Researcher: The target is the FAD-binding FR-type domain of Pyrococcus furiosus sulfhydrogenase 2 subunit gamma: YRSYDARIIEVKELTSREKLFSLKFLDNEIEENFTFKPGQFVIVDIRGFGEFPISLCSSPTRRPIQLCIRRVGRMTKFIHKMNEGDIIGIRGPYGNGFPM

The starting minibinder is: MSKYKYLKLFNVEIEKNGKIYKYPASQFSKKSDEETAKLLENQFKGGFKKYKVKVTYEREVKV

Co-folded model of the target and the binder:
Amino acid sequence: YRSYDARIIEVKELTSREKLFSLKFLDNEIEENFTFKPGQFVIVDIRGFGEFPISLCSSPTRRPIQLCIRRVGRMTKFIHKMNEGDIIGIRGPYGNGFPM
Amino acid sequence: MSKYKYLKLFNVEIEKNGKIYKYPASQFSKKSDEETAKLLENQFKGGFKKYKVKVTYEREVKV
Repeated sequence: YRSYDARIIEVKELTSREKLFSLKFLDNEIEENFTFKPGQFVIVDIRGFGEFPISLCSSPTRRPIQLCIRRVGRMTKFIHKMNEGDIIGIRGPYGNGFPM
Repeated sequence: MSKYKYLKLFNVEIEKNGKIYKYPASQFSKKSDEETAKLLENQFKGGFKKYKVKVTYEREVKV
């Protein structure tokens, strides 16, 4: 399975422990064609540090794609320190999606 | 189209080789907190078939 680079284009603090990350894939063809269903998740890959699973929280029909990430451990603490303009890898989506 | 104003937050525990790893999850859902947790659990189990996965509801946040 292939990982695609995405830029963090916005970081919004929702609470003292939750941040909402808005993403845009660097490859425009990937950005236009990436699709997912409610309930699916992705693997976030931070080059040189590790990877972790996270659910996709934005609407599948809307851009930017968003991840809501609570600070709970080493990997999530690291991404909370990242900034707009930084690059992360995205692999997926995984899961069959929720039944409608 | 503004179906969701509140984002449900969950805790994900994945047991790998006797160790428990904790991750966050979030989802918009009109289903109950417990039903949404079970649906998410089934999604993560599909991606982590070799491991035990448990998803529990934590709380909502306004988005």

Modeller: Nothing here is measured; structures and binding effects alike are computational predictions.

Researcher: Do the swaps Y23→F and F44→Y make it a weaker binder?

Modeller: Yes, it is predicted to be weaker. Binder Y23, on strand 2, rests against target F52 and P53, and binder F44, on the helix, against target F41 and P53. The mutant loses one hydroxyl and gains another, but has no reliable pose to show which matters. The starting sequence remains the working design.

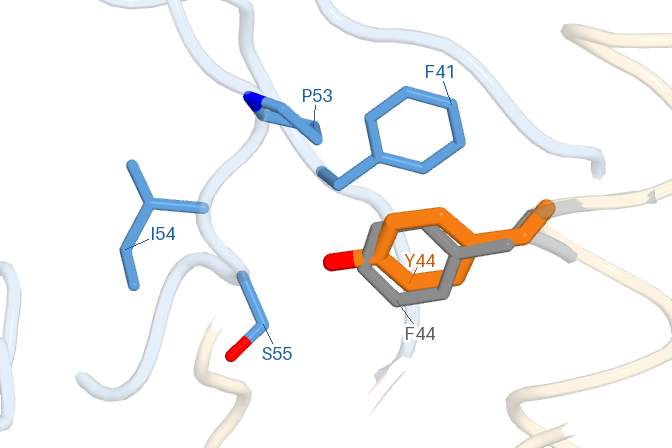
F44→Y beside target F41, P53, I54 and S55, with the old side chain gray, the new one orange and target residues blue. In every panel, a dashed line is a polar contact in that particular model; the text follows the consensus of the predictions, so the two can differ.

Researcher: What's the verdict on L9→F?

Modeller: Unfavourable, with weaker predicted binding. Binder L9, on strand 1, lies against target E18. A rigid ring may be too bulky there, though the mutant cannot be placed with confidence.

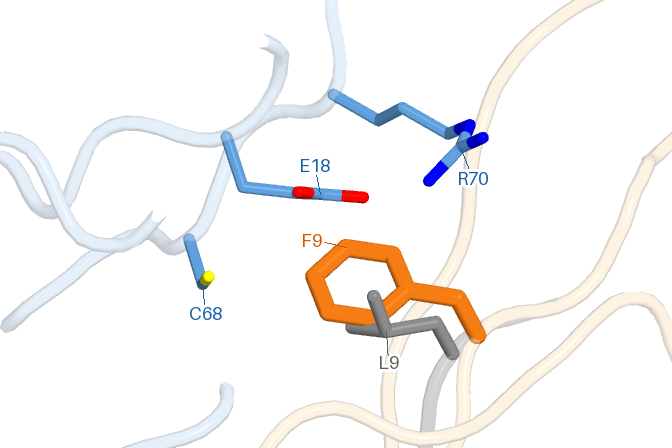
L9→F with target E18, C68 and R70.

Researcher: Would one expect the V61→I mutant to bind less well than the working design?

Modeller: No, one would expect better binding. On strand 3, binder V61 touches target T15, while isoleucine reaches L14 as well. Its extra carbon probably buries more nonpolar surface. I61 joins the working design.

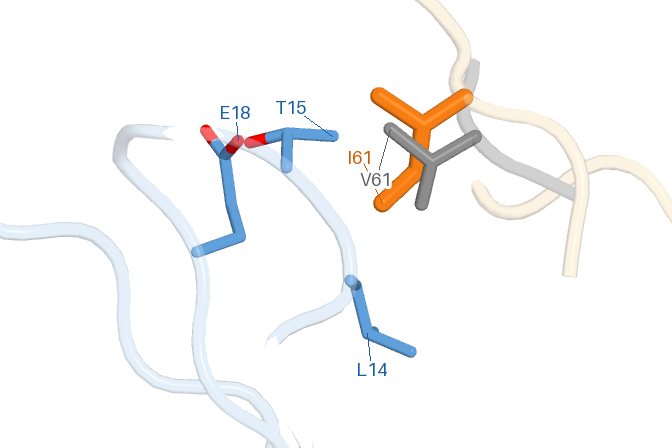
V61→I with target L14, T15 and E18.

Researcher: So if I introduce L7→I and Q27→L, does binding go down?

Modeller: Yes, it is predicted to drop. Binder L7, on strand 1, contacts target C68. Binder Q27, on strand 2, leans on target F98 and hydrogen-bonds to the G39 backbone. Leucine's side chain cannot make that bond, but with paired swaps and an uncertain pose, neither can be singled out.

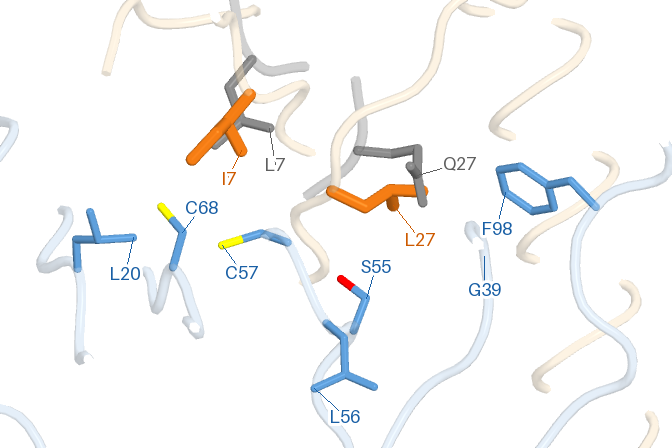
L7→I and Q27→L with target G39, C57, C68 and F98.

Researcher: Does Q43→N give better affinity than the working design has?

Modeller: No, poorer predicted affinity. From the helix, binder Q43 nestles against target G39, G97 and F98 and hydrogen-bonds to the backbone of N96 and G97. Asparagine keeps those bonds and trades packing against G39 for a bond to its backbone, while binder V63 picks up target L14. The shorter amide may fill the site less well.

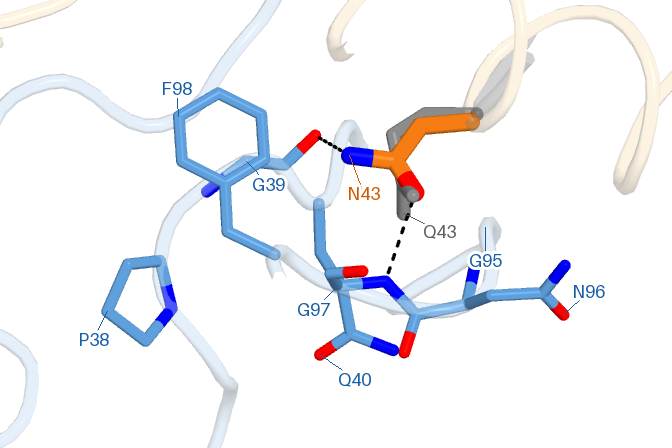
Q43→N with target G39, N96, G97 and F98.

Researcher: Does Q43→M weaken the binder?

Modeller: Yes, greatly, in the prediction, and no dependable pose emerges. Methionine has roughly glutamine's reach but no amide, which suggests that the bonds to the target's N96 and G97 backbone matter.

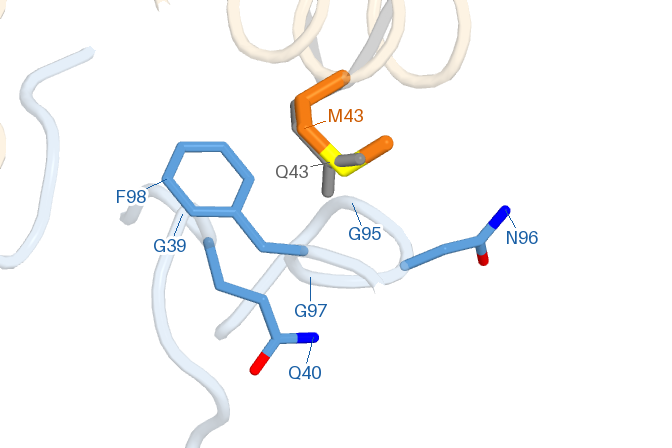
Q43→M with target G39, N96, G97 and F98.

Researcher: What's the verdict on I61→A?

Modeller: Unfavourable: modelled binding weakens. Alanine loses target L14 and only grazes T15, supporting the idea that bulk helps here. Elsewhere, binder F10 gains a backbone hydrogen bond to target R70, and binder K5 comes near target R62, a like charge. I61 stays.

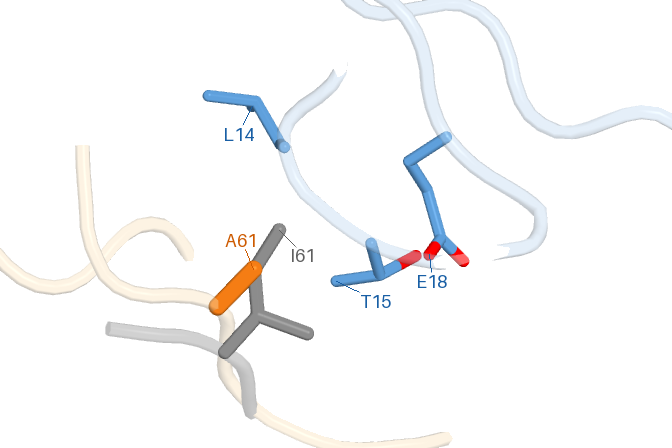
I61→A with target L14, T15 and E18.

Researcher: Would one anticipate weaker binding from the mutant with S26→A and F28→P?

Modeller: No, better binding is anticipated. On strand 2, binder A26 keeps serine's backbone hydrogen bond to target S55 and adds contact with C68, plausibly a good neighbour for a methyl group. Binder loop residue 28 only brushes target C57 before and after, though proline may stiffen the loop. Binder Y4 gains contact with target S59 and binder Q27 bonds to the target's L56 backbone, while binder N11 loses its bond to target R70. The swaps' effects cannot be separated, and both enter the working design.

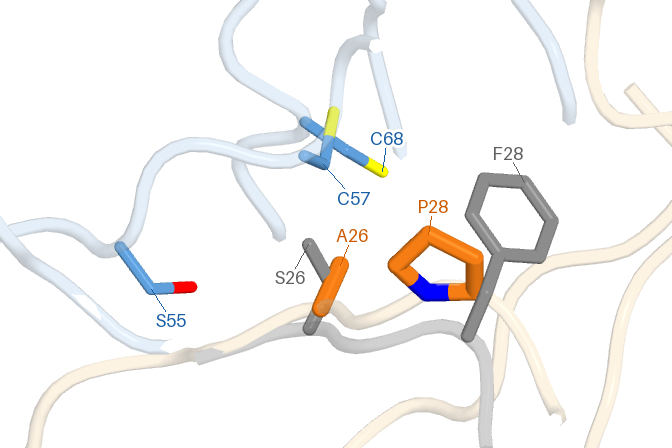
S26→A and F28→P with target S55, C57 and C68.

Researcher: If I introduce Q43→N on this new background, does binding go down?

Modeller: Yes, predicted binding drops again. Asparagine bonds to the backbone of target G39, N96 and G97, but this time loses contact with F98. On both backgrounds, added hydrogen bonding seems not to repay lost packing.

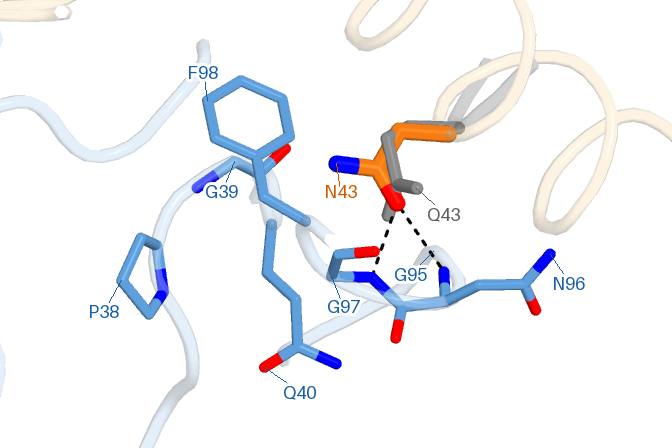
Q43→N with target G39, N96, G97 and F98.

Researcher: Does F44→E improve affinity over the working design?

Modeller: No, computed affinity is far poorer. Binder F44 covers target F41 and P53, a nonpolar patch where burying a carboxylate would probably be costly. The mutant's own contacts are unresolved.

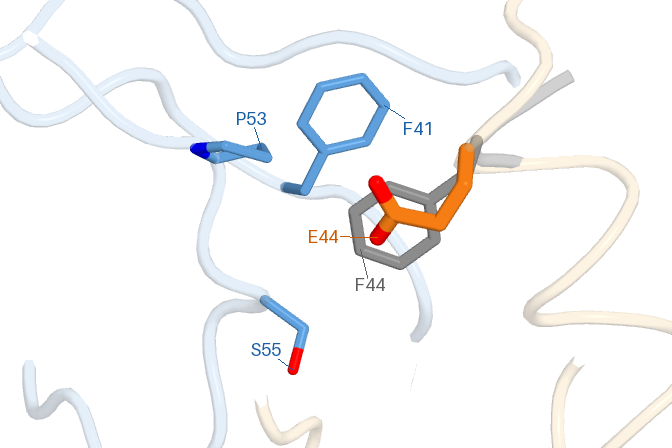
F44→E laid onto the earlier design's pose, with target F41, P53 and S55.

Researcher: Does Y23→F alone make a weaker binder?

Modeller: Yes, a far weaker one by prediction, with no trustworthy pose. The hydroxyl appears important, yet binder Y23 shows only packing against target F52 and P53. The contacts don't explain the loss, or why it was milder alongside F44→Y on the starting sequence.

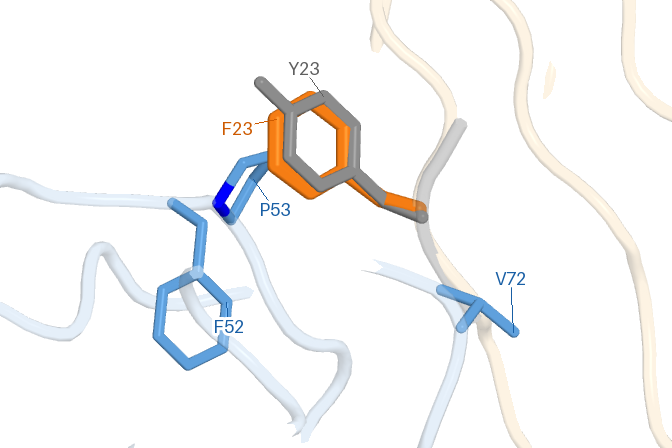
Y23→F with target F52, P53 and V72.

Researcher: What's the verdict on P24→E?

Modeller: Unfavourable, with weaker binding expected. Binder P24, on strand 2, sits among target I54, I69, R70 and T76. Glutamate loses T76 and forms no salt bridge with R70, although binder N11 regains its bond to that arginine. A compact, uncharged ring seems to fit better.

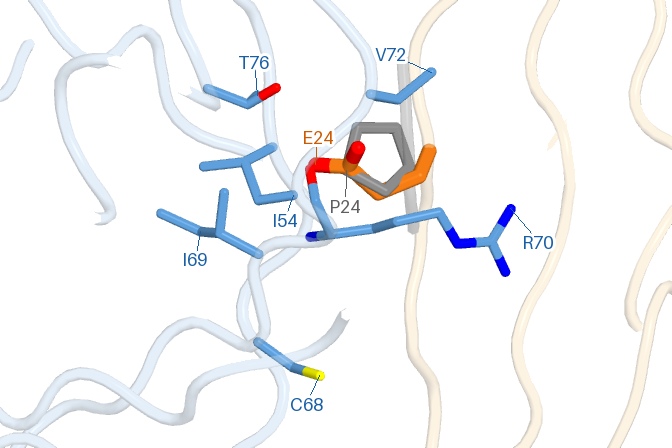
P24→E with target I54, I69, R70 and T76.

Researcher: Would one expect the F44→Q mutant to bind less well?

Modeller: Yes, much weaker binding is expected, and its placement is uncertain. Since glutamine is neutral, charge alone is unlikely to explain the glutamate result. Target F41 and P53 seem to want a nonpolar ring.

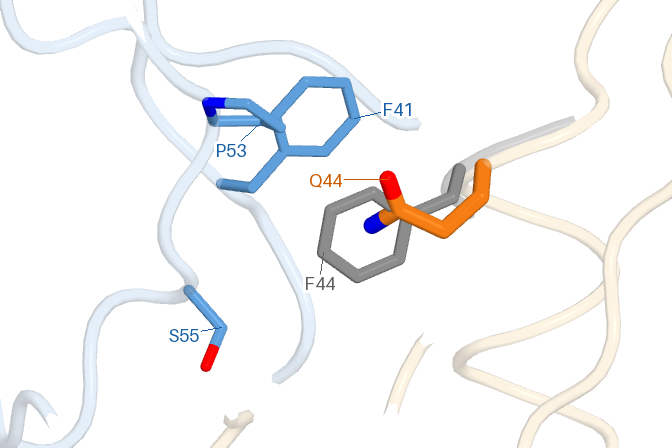
F44→Q laid onto the earlier design's pose, with target F41, P53 and S55.

Researcher: So if I introduce L39→F, does binding go down?

Modeller: Yes, it is predicted to fall sharply. Binder L39, on the helix, meets target F98 and P99. Phenylalanine keeps both and adds target G39 and G97, but binder L40 and Q43 lose touch with F98, and Q43 now lies against target N96. The ring may gain its contacts at its neighbours' expense.

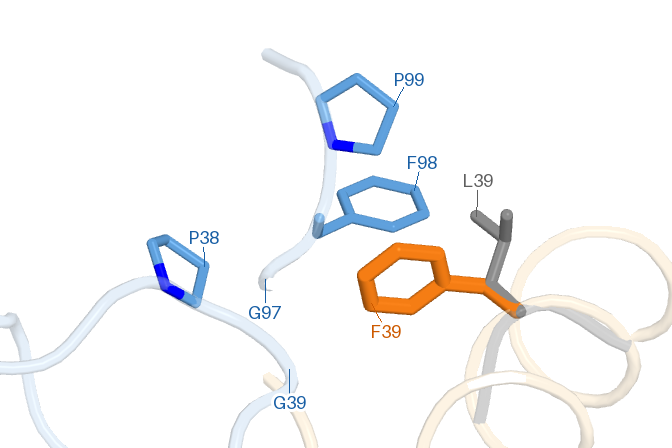
L39→F with target G39, G97, F98 and P99.

Researcher: Do K3→E and L39→I together give better affinity?

Modeller: No, far poorer modelled affinity. In a binder loop, E3 keeps lysine's contact with target R62, adding a salt bridge to it and a hydrogen bond to target S59. Binder I39 still meets target F98 and P99, and binder Q27 gains a bond to the target's G39 backbone. However, binder Q43 again trades packing against target F98 for N96. That echo of L39→F casts suspicion on position 39, without isolating it.

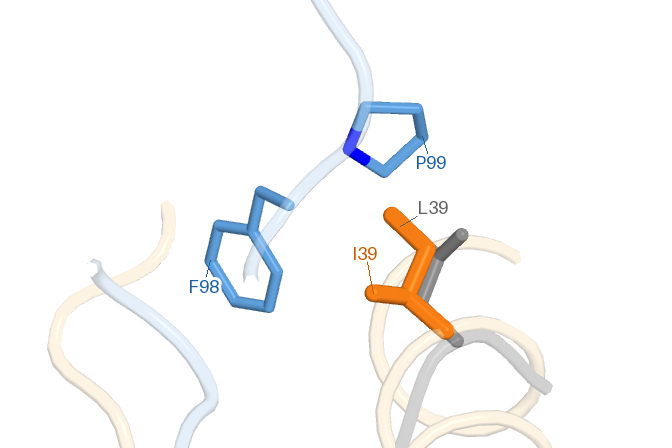
L39→I with target F98 and P99.

Researcher: Do Y4→M and Q43→Y make a weaker binder?

Modeller: Yes, it is predicted to be much weaker, and no clear pose is found. Binder Y4, in a loop, lies against target S58 and S59. Tyrosine at 43 removes the amide that bonds to target N96 and G97 and may crowd that loop, but either swap could contribute.

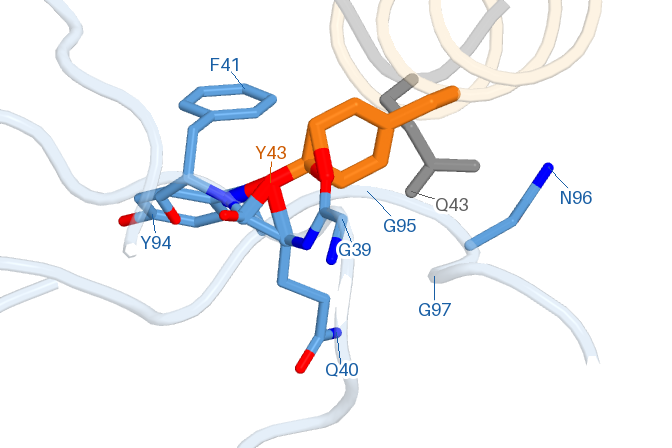
Q43→Y with target G39, G95, N96 and G97.

Researcher: What's the verdict on G46→Q?

Modeller: Favourable: predicted binding improves greatly. Binder G46, on the helix, has no lasting target contact. Glutamine reaches target G95 and N96, hydrogen-bonding to both the backbone and side chain of N96, and may also steady the helix. Binder M1 gains a backbone hydrogen bond to target R62, and binder P24 exchanges target I54 for V72. Q46 joins the working design.

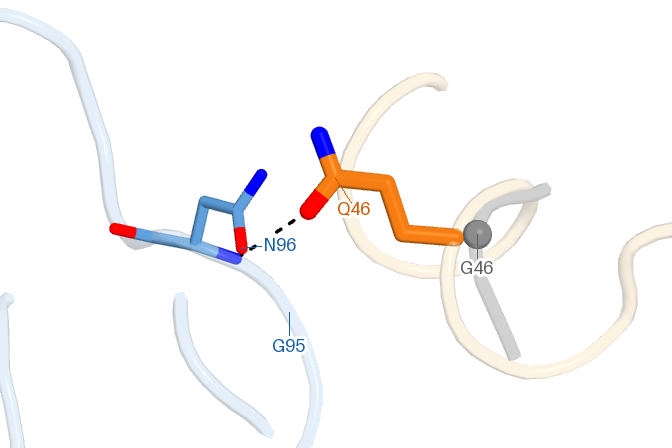
G46→Q with target G95 and N96.

Researcher: Where does that leave the design?

Modeller: The best overall carries S26→A, F28→P, G46→Q and V61→I. It has a confidently modelled interface and is predicted to bind far better than the start: MSKYKYLKLFNVEIEKNGKIYKYPAAQPSKKSDEETAKLLENQFKQGFKKYKVKVTYEREIKV

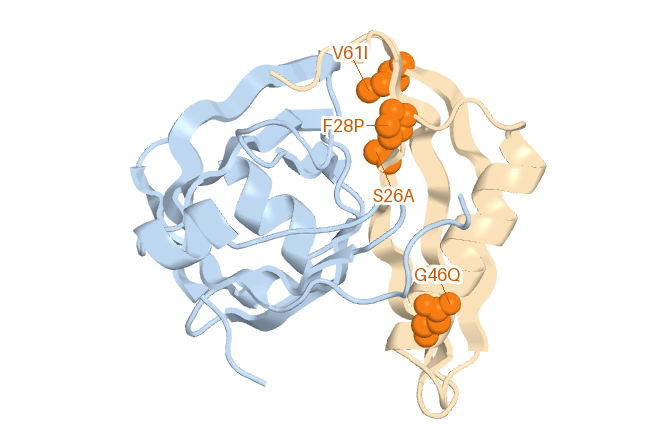
The whole final complex, with the target pale blue, the binder pale orange and side chains that differ from the start as orange spheres.

Researcher: What does this target want from a binder?

Modeller: Along the binder's helix, the predictions favour glutamines at 43 and 46, long amides that bond to the target loop around N96, with leucine at 39 against target F98 and P99. They favour binder F44 and Y23 on the target's F41, F52 and P53 patch, where binder F48 also sits. Compact residues suit binder positions 24 and 26, though A26 is only seen together with P28. Leucine is preferred at binder position 9, and isoleucine at 61 to reach target L14.

They disfavour polar replacements for binder F44, removing Y23's hydroxyl, shortening Q43 or losing its amide, glutamate at 24, alanine at 61 and phenylalanine at 9 or 39. They also caution against swaps that add contacts while loosening the helix's packing around target F98.